The target is RutC, a putative aminoacrylate peracid reductase from Bacillota.

Target sequence: MFTQAISSPNAPKALGPYSQAIKLGDFVYLSGQIPMDPSTGAIVEGGIQEQTQQVLKNIEAVLSEMNLETRHVVKTTVFMTDLSEFDDMNKIYGAYFNEPFPARSTIQVVALPKGAKIEIECTVIDTLAYERQMNQGCGGGCSGGCSDGDCGCDCEEGHDCGCEECGK

Starting minibinder, 63 residues: GQYIFPKKEYELLLSRGPPIRRIIFRLAIRYGNNVKDAYELYDKTDDSERYVKIDGDNIIVTV

Computed backbone of the complex, before any changes:
């Protein structure tokens, strides 16, 4: 099977014909998350900030099943029922991402499931696998560690050595 | 109270230059239980380092 369905017990269960996330190779598509507490099955109490926090916690729970983090998110789509609450949402959203930030669209919709104020959908790329391949393909050259030019240093994960360094 | 946050993320944010009070707020949003507690922590702190103690792989924020 080329596609892999991802499921986390720490995010709201998929109660319908959809997956929490689908992964094909390095590409991951997360279902939109609403601010449902996975332990109660209900939308969390509070306004836009509390709901935004819960959505992002649910997204992180799904990502962690793949050993991924919010830094692997490349695109978010934010659905809100009331864009006058955008600045309040954004204060919470910003706590979960660092530069380079994912691309983002934010739009107002008439309604969201279960009366939620916000839903966030993510597109994710698993760059860890790519990064590992790039490191292996760069070879084991010992450039830095033995910058003095006289060293054929070994480059293990503890590169650079104890003597040396490499790079190595 | 006391609040425990990852040292690694604290140091990353500190290197980027935001005031410590905003860093603590951001950590409280991400690693805390609710938004209300993050705002209460923000109200009880200022930009000084006196609230922050390094403890192994964590920081401890005491107010």
């Amino acid at each position: 099977m080329f596609t892999q369905a991802i499921s986390s017990p720490n995010a709201p269960k998929a109660l319908g014909p959809y997956s929490q996330a689908i992964k094909l190779g390095d590409f991951v598509y997360l279902s939109g998350q609403i601010p449902m507490d996975p332990s109660t099955g209900a939308i969390v109490e509070g306004g836009i900030q509390e709901q935004t926090q819960q959505v992002l916690k649910n997204i992180e729970a799904v990502l962690s099943e793949m050993n991924l983090e919010t830094r692997h998110v490349v695109k978010t789509t934010v659905f809100m029922t009331d864009l006058s609450e955008f600045d309040d949402m954004n204060k919470i959203y910003g706590a979960y991402f660092n530069e380079p930030f994912p691309a983002r669209s934010t739009i107002q919709v008439v309604a969201l499931p279960k009366g939620a104020k916000i839903e966030i959908e993510c597109t994710v790329i698993d760059t860890l696998a790519y990064e590992r391949q790039m490191n292996q393909g760069c070879g084991g050259g010992c450039s830095g560690g033995c910058s003095d030019g006289d060293c054929g240093c070994d480059c293990e994960e503890g590169h650079d050595c104890g003597c040396e360094e490499c790079g190595k | 109270g006391q609040y425990i946050f990852p040292k690694k993320e604290y140091e990353l944010l500190l290197s980027r230059g935001p005031p410590i009070r905003r860093i603590i707020f951001r950590l409280a949003i991400r690693y805390g239980n609710n938004v209300k507690d993050a705002y209460e922590l923000y109200d009880k702190t200022d930009d000084s380092e006196r609230y922050v103690k390094i403890d192994g792989d964590n920081i401890i924020v005491t107010v």

The target site spans helical residues Q49, E50, Q53, E60, K91, I92 and G94 to Y96, plus the loop from F97 to E99. At the outset, binder helix 2 lies against target A95 and Y96, helix 3 sits by target Q49, and helix 1 reaches the loop. All structures and outcomes here are computed predictions, not assay results.

## Candidate 1

What does R30Y + N34H + V35N, spanning helix 2 to helix 3, do to the starting design?

Result: It gives a poorer predicted binder, with no reliable placement on the target. R30 loses the charge behind its salt bridge to target E60, and V35, which rests against target Q49, E50, Q53 and I92, turns polar. Either change could be costly.

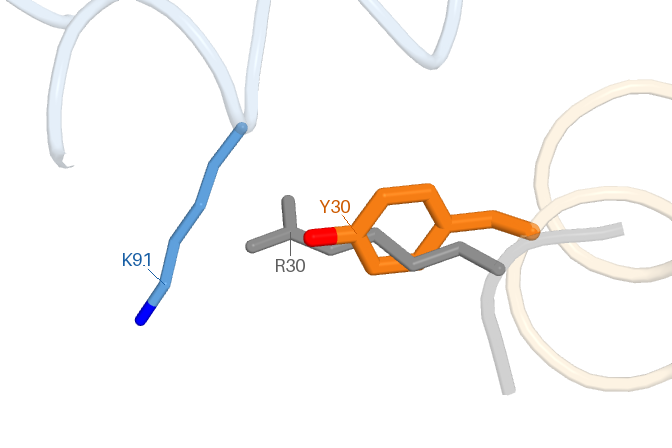
R30Y with the old binder laid onto the new pose, showing the old side chain in gray, the new in orange and target K91 in blue. Each close-up shows one of several predicted models, with close polar atoms joined by dashes; the discussion ignores those that don't recur across predictions.

## Candidate 2

How does R16D + V35E, in helices 1 and 3, fare?

Result: This is also a poorer predicted binder, and its position is uncertain. Acids replace both the arginine that hydrogen-bonds to target N98 and the valine beside target E50, where charge repulsion is plausible.

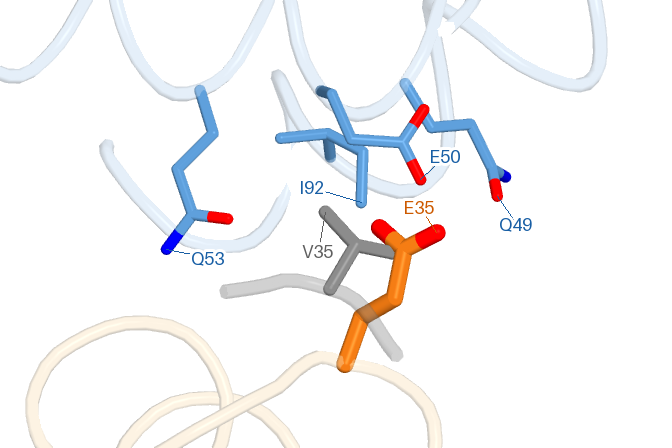
V35E with target Q49, E50, Q53 and I92.

## Candidate 3

What about V35K alone?

Result: Lysine makes a poorer predicted binder with no dependable pose, so the starting design remains the current lead. A positive charge might seem to suit target E50, but this spot probably prefers a compact, nonpolar side chain.

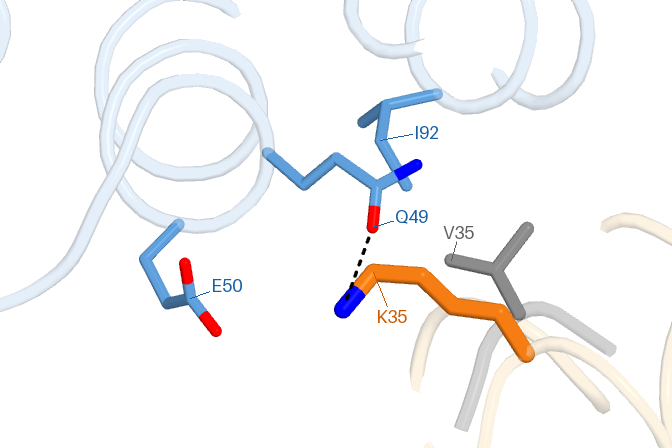
V35K with target Q49, E50 and I92, the old binder laid onto the new pose.

## Candidate 4

What happens with N34S, in the loop before helix 3?

Result: The candidate is a better predicted binder and becomes the current lead. Both side chains only graze target Q53, so the contacts do not explain the gain.

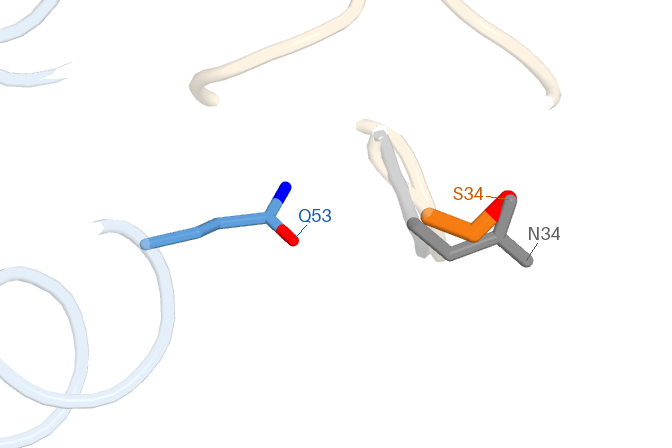
N34S with target Q53.

## Candidate 5

How does R26F, in helix 2, compare?

Result: Predicted binding is about the same, and R26 stays. Arginine hydrogen-bonds to target N98 and the backbone of target G94 and F97, while leaning on target A95. Phenylalanine simply packs against target G94 and A95, and binder E9 gains a hydrogen bond to target N98, perhaps offsetting the losses.

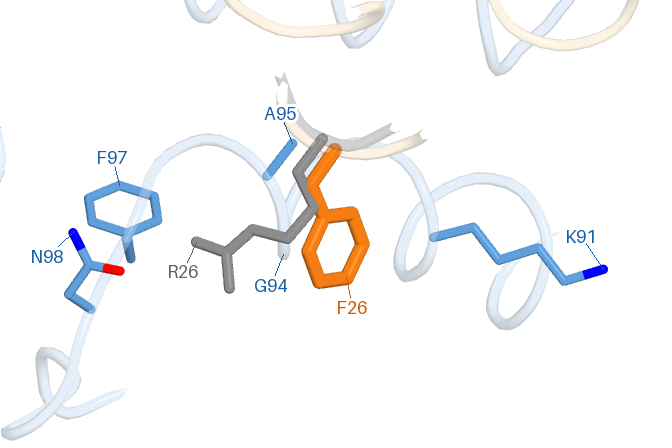
R26F with target K91, G94, A95, F97 and N98.

## Candidate 6

What does I29T do in helix 2?

Result: It yields a far poorer predicted binder that cannot be placed with confidence. I29 nestles against target I92 and A95 while its backbone hydrogen-bonds to target Q53 and Y96. Smaller, polar threonine probably covers this hydrophobic patch badly.

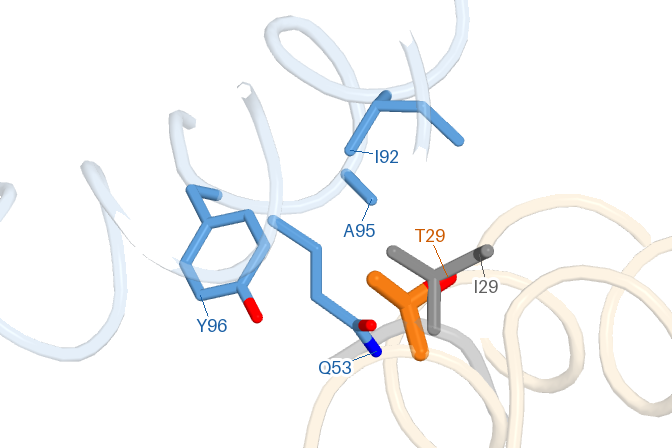
I29T with target Q53, I92, A95 and Y96.

## Candidate 7

What follows from R22I + R26E + R30K, all in helix 2?

Result: This is a much poorer predicted binder, with an unresolved pose. R22 has no lasting contact, but R26 donates hydrogen bonds that glutamate cannot, and R30 pairs with target E60 while lying against target Y96. Disturbing those two may explain the drop, though no mutation is isolated.

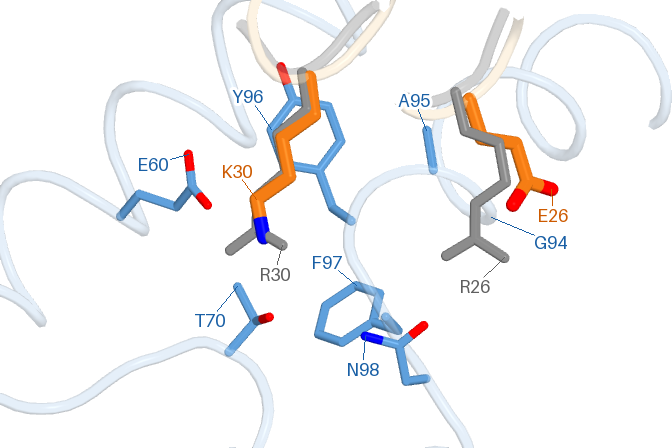
R30K and R26E with target E60, T70, G94, A95, Y96, F97 and N98.

## Candidate 8

How does K7R, in helix 1, turn out?

Result: Predicted binding is essentially unchanged, and K7 stays. The charge is conserved, and neither residue steadily engages the target.

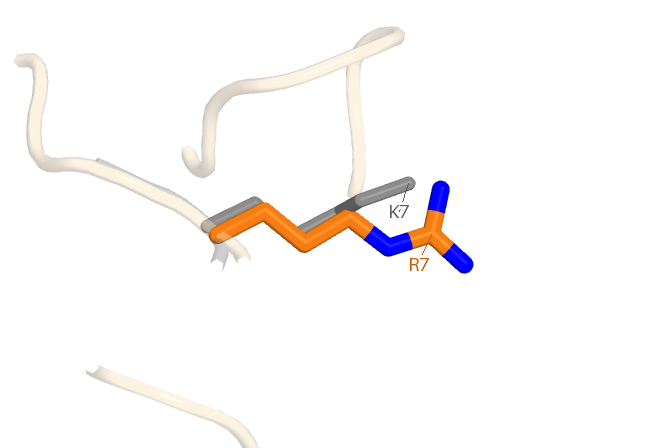
K7R, with no target residue close enough to draw.

## Candidate 9

What is the effect of L12F, further along helix 1?

Result: The candidate is a comparable predicted binder and is not kept. Leucine only brushes target N98; the larger ring packs against it, apparently to little benefit.

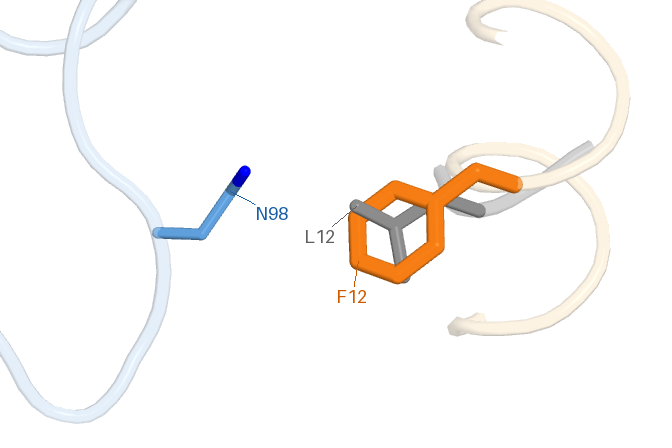
L12F with target N98.

## Candidate 10

What about R16H, in the same helix?

Result: Predicted binding holds about level, and the current lead stands. Histidine gives up arginine's hydrogen bond to the backbone of target E99, suggesting that this bond contributes little.

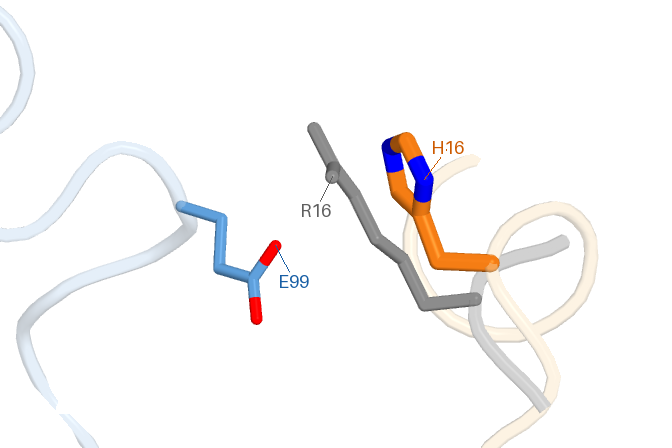
R16H with target E99.

## Candidate 11

How does G32Q + V35T, in the loop and helix 3, perform?

Result: The pair makes a far poorer predicted binder with no trustworthy placement. G32 only skims target Q53 and K57, but glycine may help the loop turn. Threonine keeps valine's shape yet adds a hydroxyl near target I92. Either could be responsible.

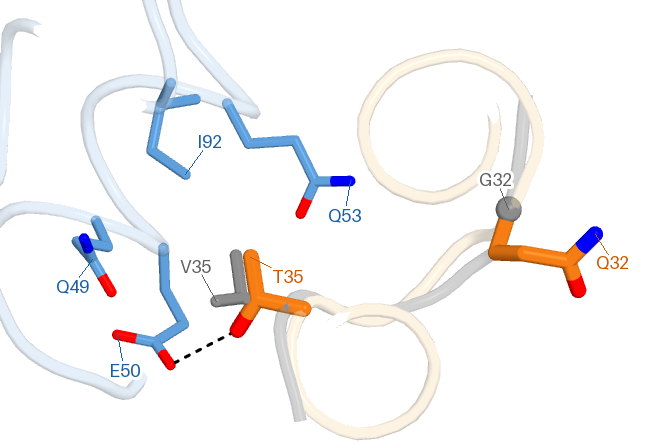
V35T and G32Q with target Q49, E50, Q53 and I92.

## Candidate 12

What does Y42E do in helix 3?

Result: It produces a better predicted binder, which becomes the current lead. Tyrosine has no steady contact, whereas glutamate just reaches target K91, and binder F25 now packs against that lysine. Charge attraction and the added packing may both help.

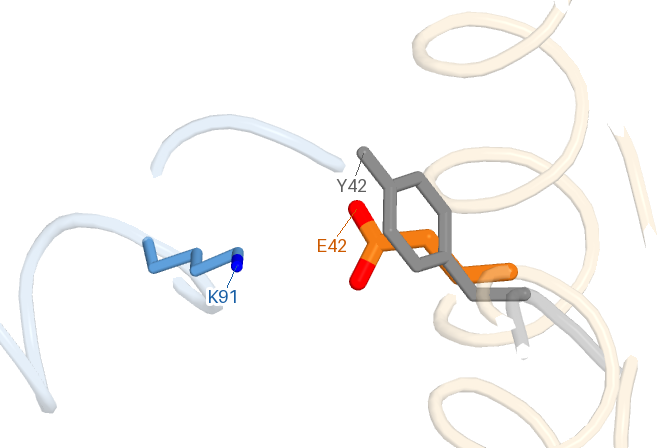
Y42E with target K91.

## Candidate 13

How does I29L, in helix 2, fare?

Result: The leucine variant is a poorer predicted binder. It still packs against target I92 and A95 and keeps the backbone hydrogen bond to target Q53, but loses both packing and hydrogen bonding with target Y96. Shape seems to matter here as well as hydrophobicity.

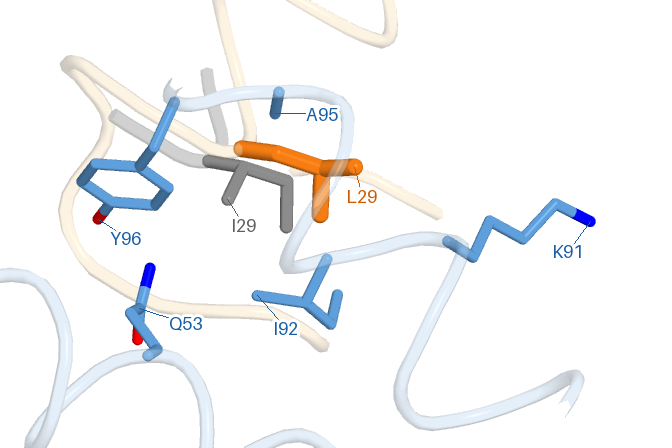
I29L with target Q53, K91, I92, A95 and Y96.

## Candidate 14

What happens when E9K reverses a charge in helix 1?

Result: The candidate is a poorer predicted binder. E9's faint contact with target N98 disappears, R26 loses its hydrogen bonds to target F97 and N98, and V35 leaves target Q53. New packing of F25 against target I92 and R30 against target A95 apparently fails to compensate.

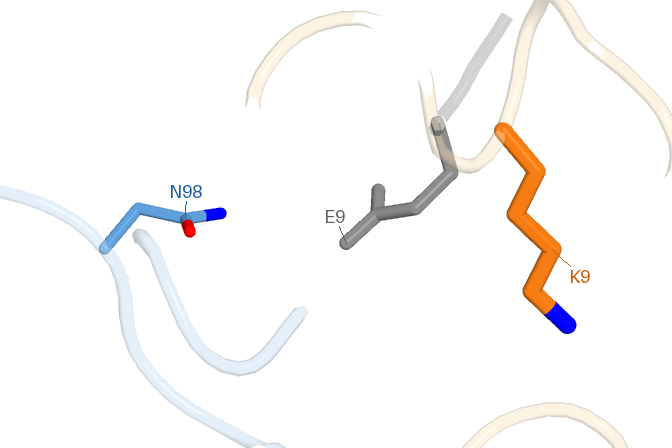
E9K with target N98.

## Candidate 15

What comes of R22E + N33V + T45V, in helix 2 and two loops?

Result: Together they make a better predicted binder, now the current lead. Where N33 only grazes target Q53 and K57, V33 forms a backbone hydrogen bond to target Q53. F25 gains packing against target I92, while V35 loses it with target Q53 and I92. Positions 22 and 45 have no steady contact before or after, but no single mutation can be credited.

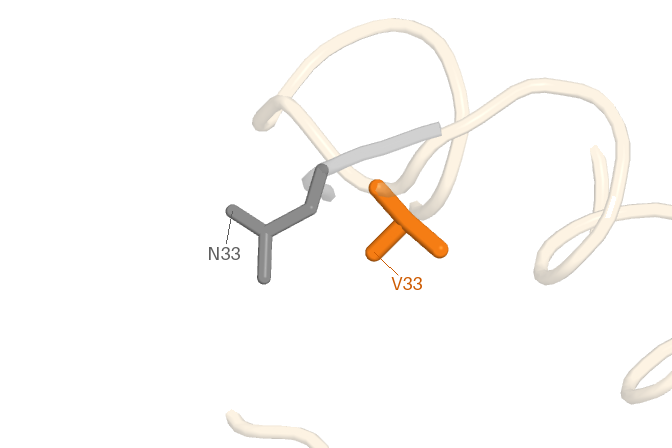
N33V, with no target residue near enough to draw.

## Candidate 16

How does E9D + L12Y, in helix 1, compare?

Result: This is a better predicted binder, and both mutations are kept. Position 9 has no steady contact either way. While leucine only brushes target N98, tyrosine packs against it and hydrogen-bonds to the backbone of target E99. R16 also gains a salt bridge to target E99. Since L12F makes little difference in an earlier lead, the hydroxyl may matter, though E9D could contribute.

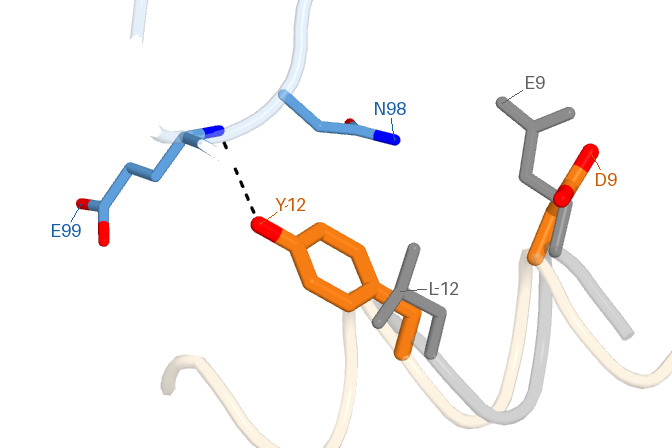
L12Y and E9D with target N98 and E99.

## What this target wants

Candidate 16 is the best overall, carrying E9D + L12Y + R22E + N33V + N34S + Y42E + T45V. It is a far better predicted binder than the start, with a confidently modelled interface.

Final sequence: GQYIFPKKDYEYLLSRGPPIREIIFRLAIRYGVSVKDAYELEDKVDDSERYVKIDGDNIIVTV

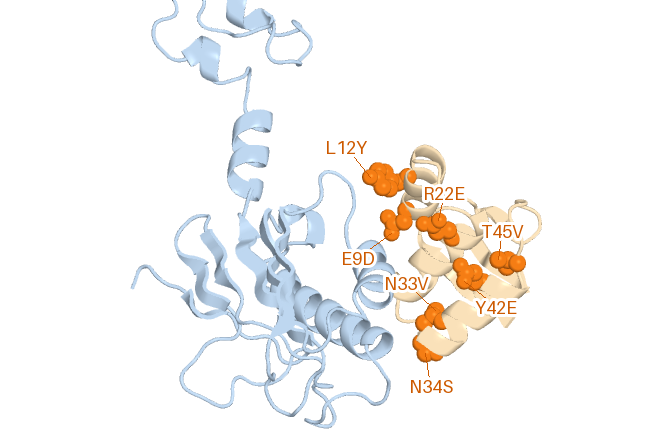
The whole final complex, with the target pale blue, the binder pale orange and side chains that differ from the start as orange spheres.

The predictions favor a hydrophobic center on binder helix 2: isoleucine at 29 against target I92, A95 and Y96, with F25 against target K91 and I92. Beside it, R30 pairs with target E60, and position 26 covers target A95 about equally well with arginine or phenylalanine.

On one flank, the favored design sets compact, nonpolar V35 against target Q49 and E50, and hydrogen-bonds Y39 to target Q49 and the V33 backbone to target Q53. Serine at 34 and glutamate at 42, near target K91, each improve predicted binding. On the other flank, Y12 and R16 offer a ring, a hydroxyl and a positive charge to target N98 and E99.

The predictions argue against threonine or leucine at binder position 29 and lysine at 9 or 35. Other polar residues at 35, acids at 16 or 26, and replacement of R30 or G32 also look risky, though that evidence comes only from combined mutations.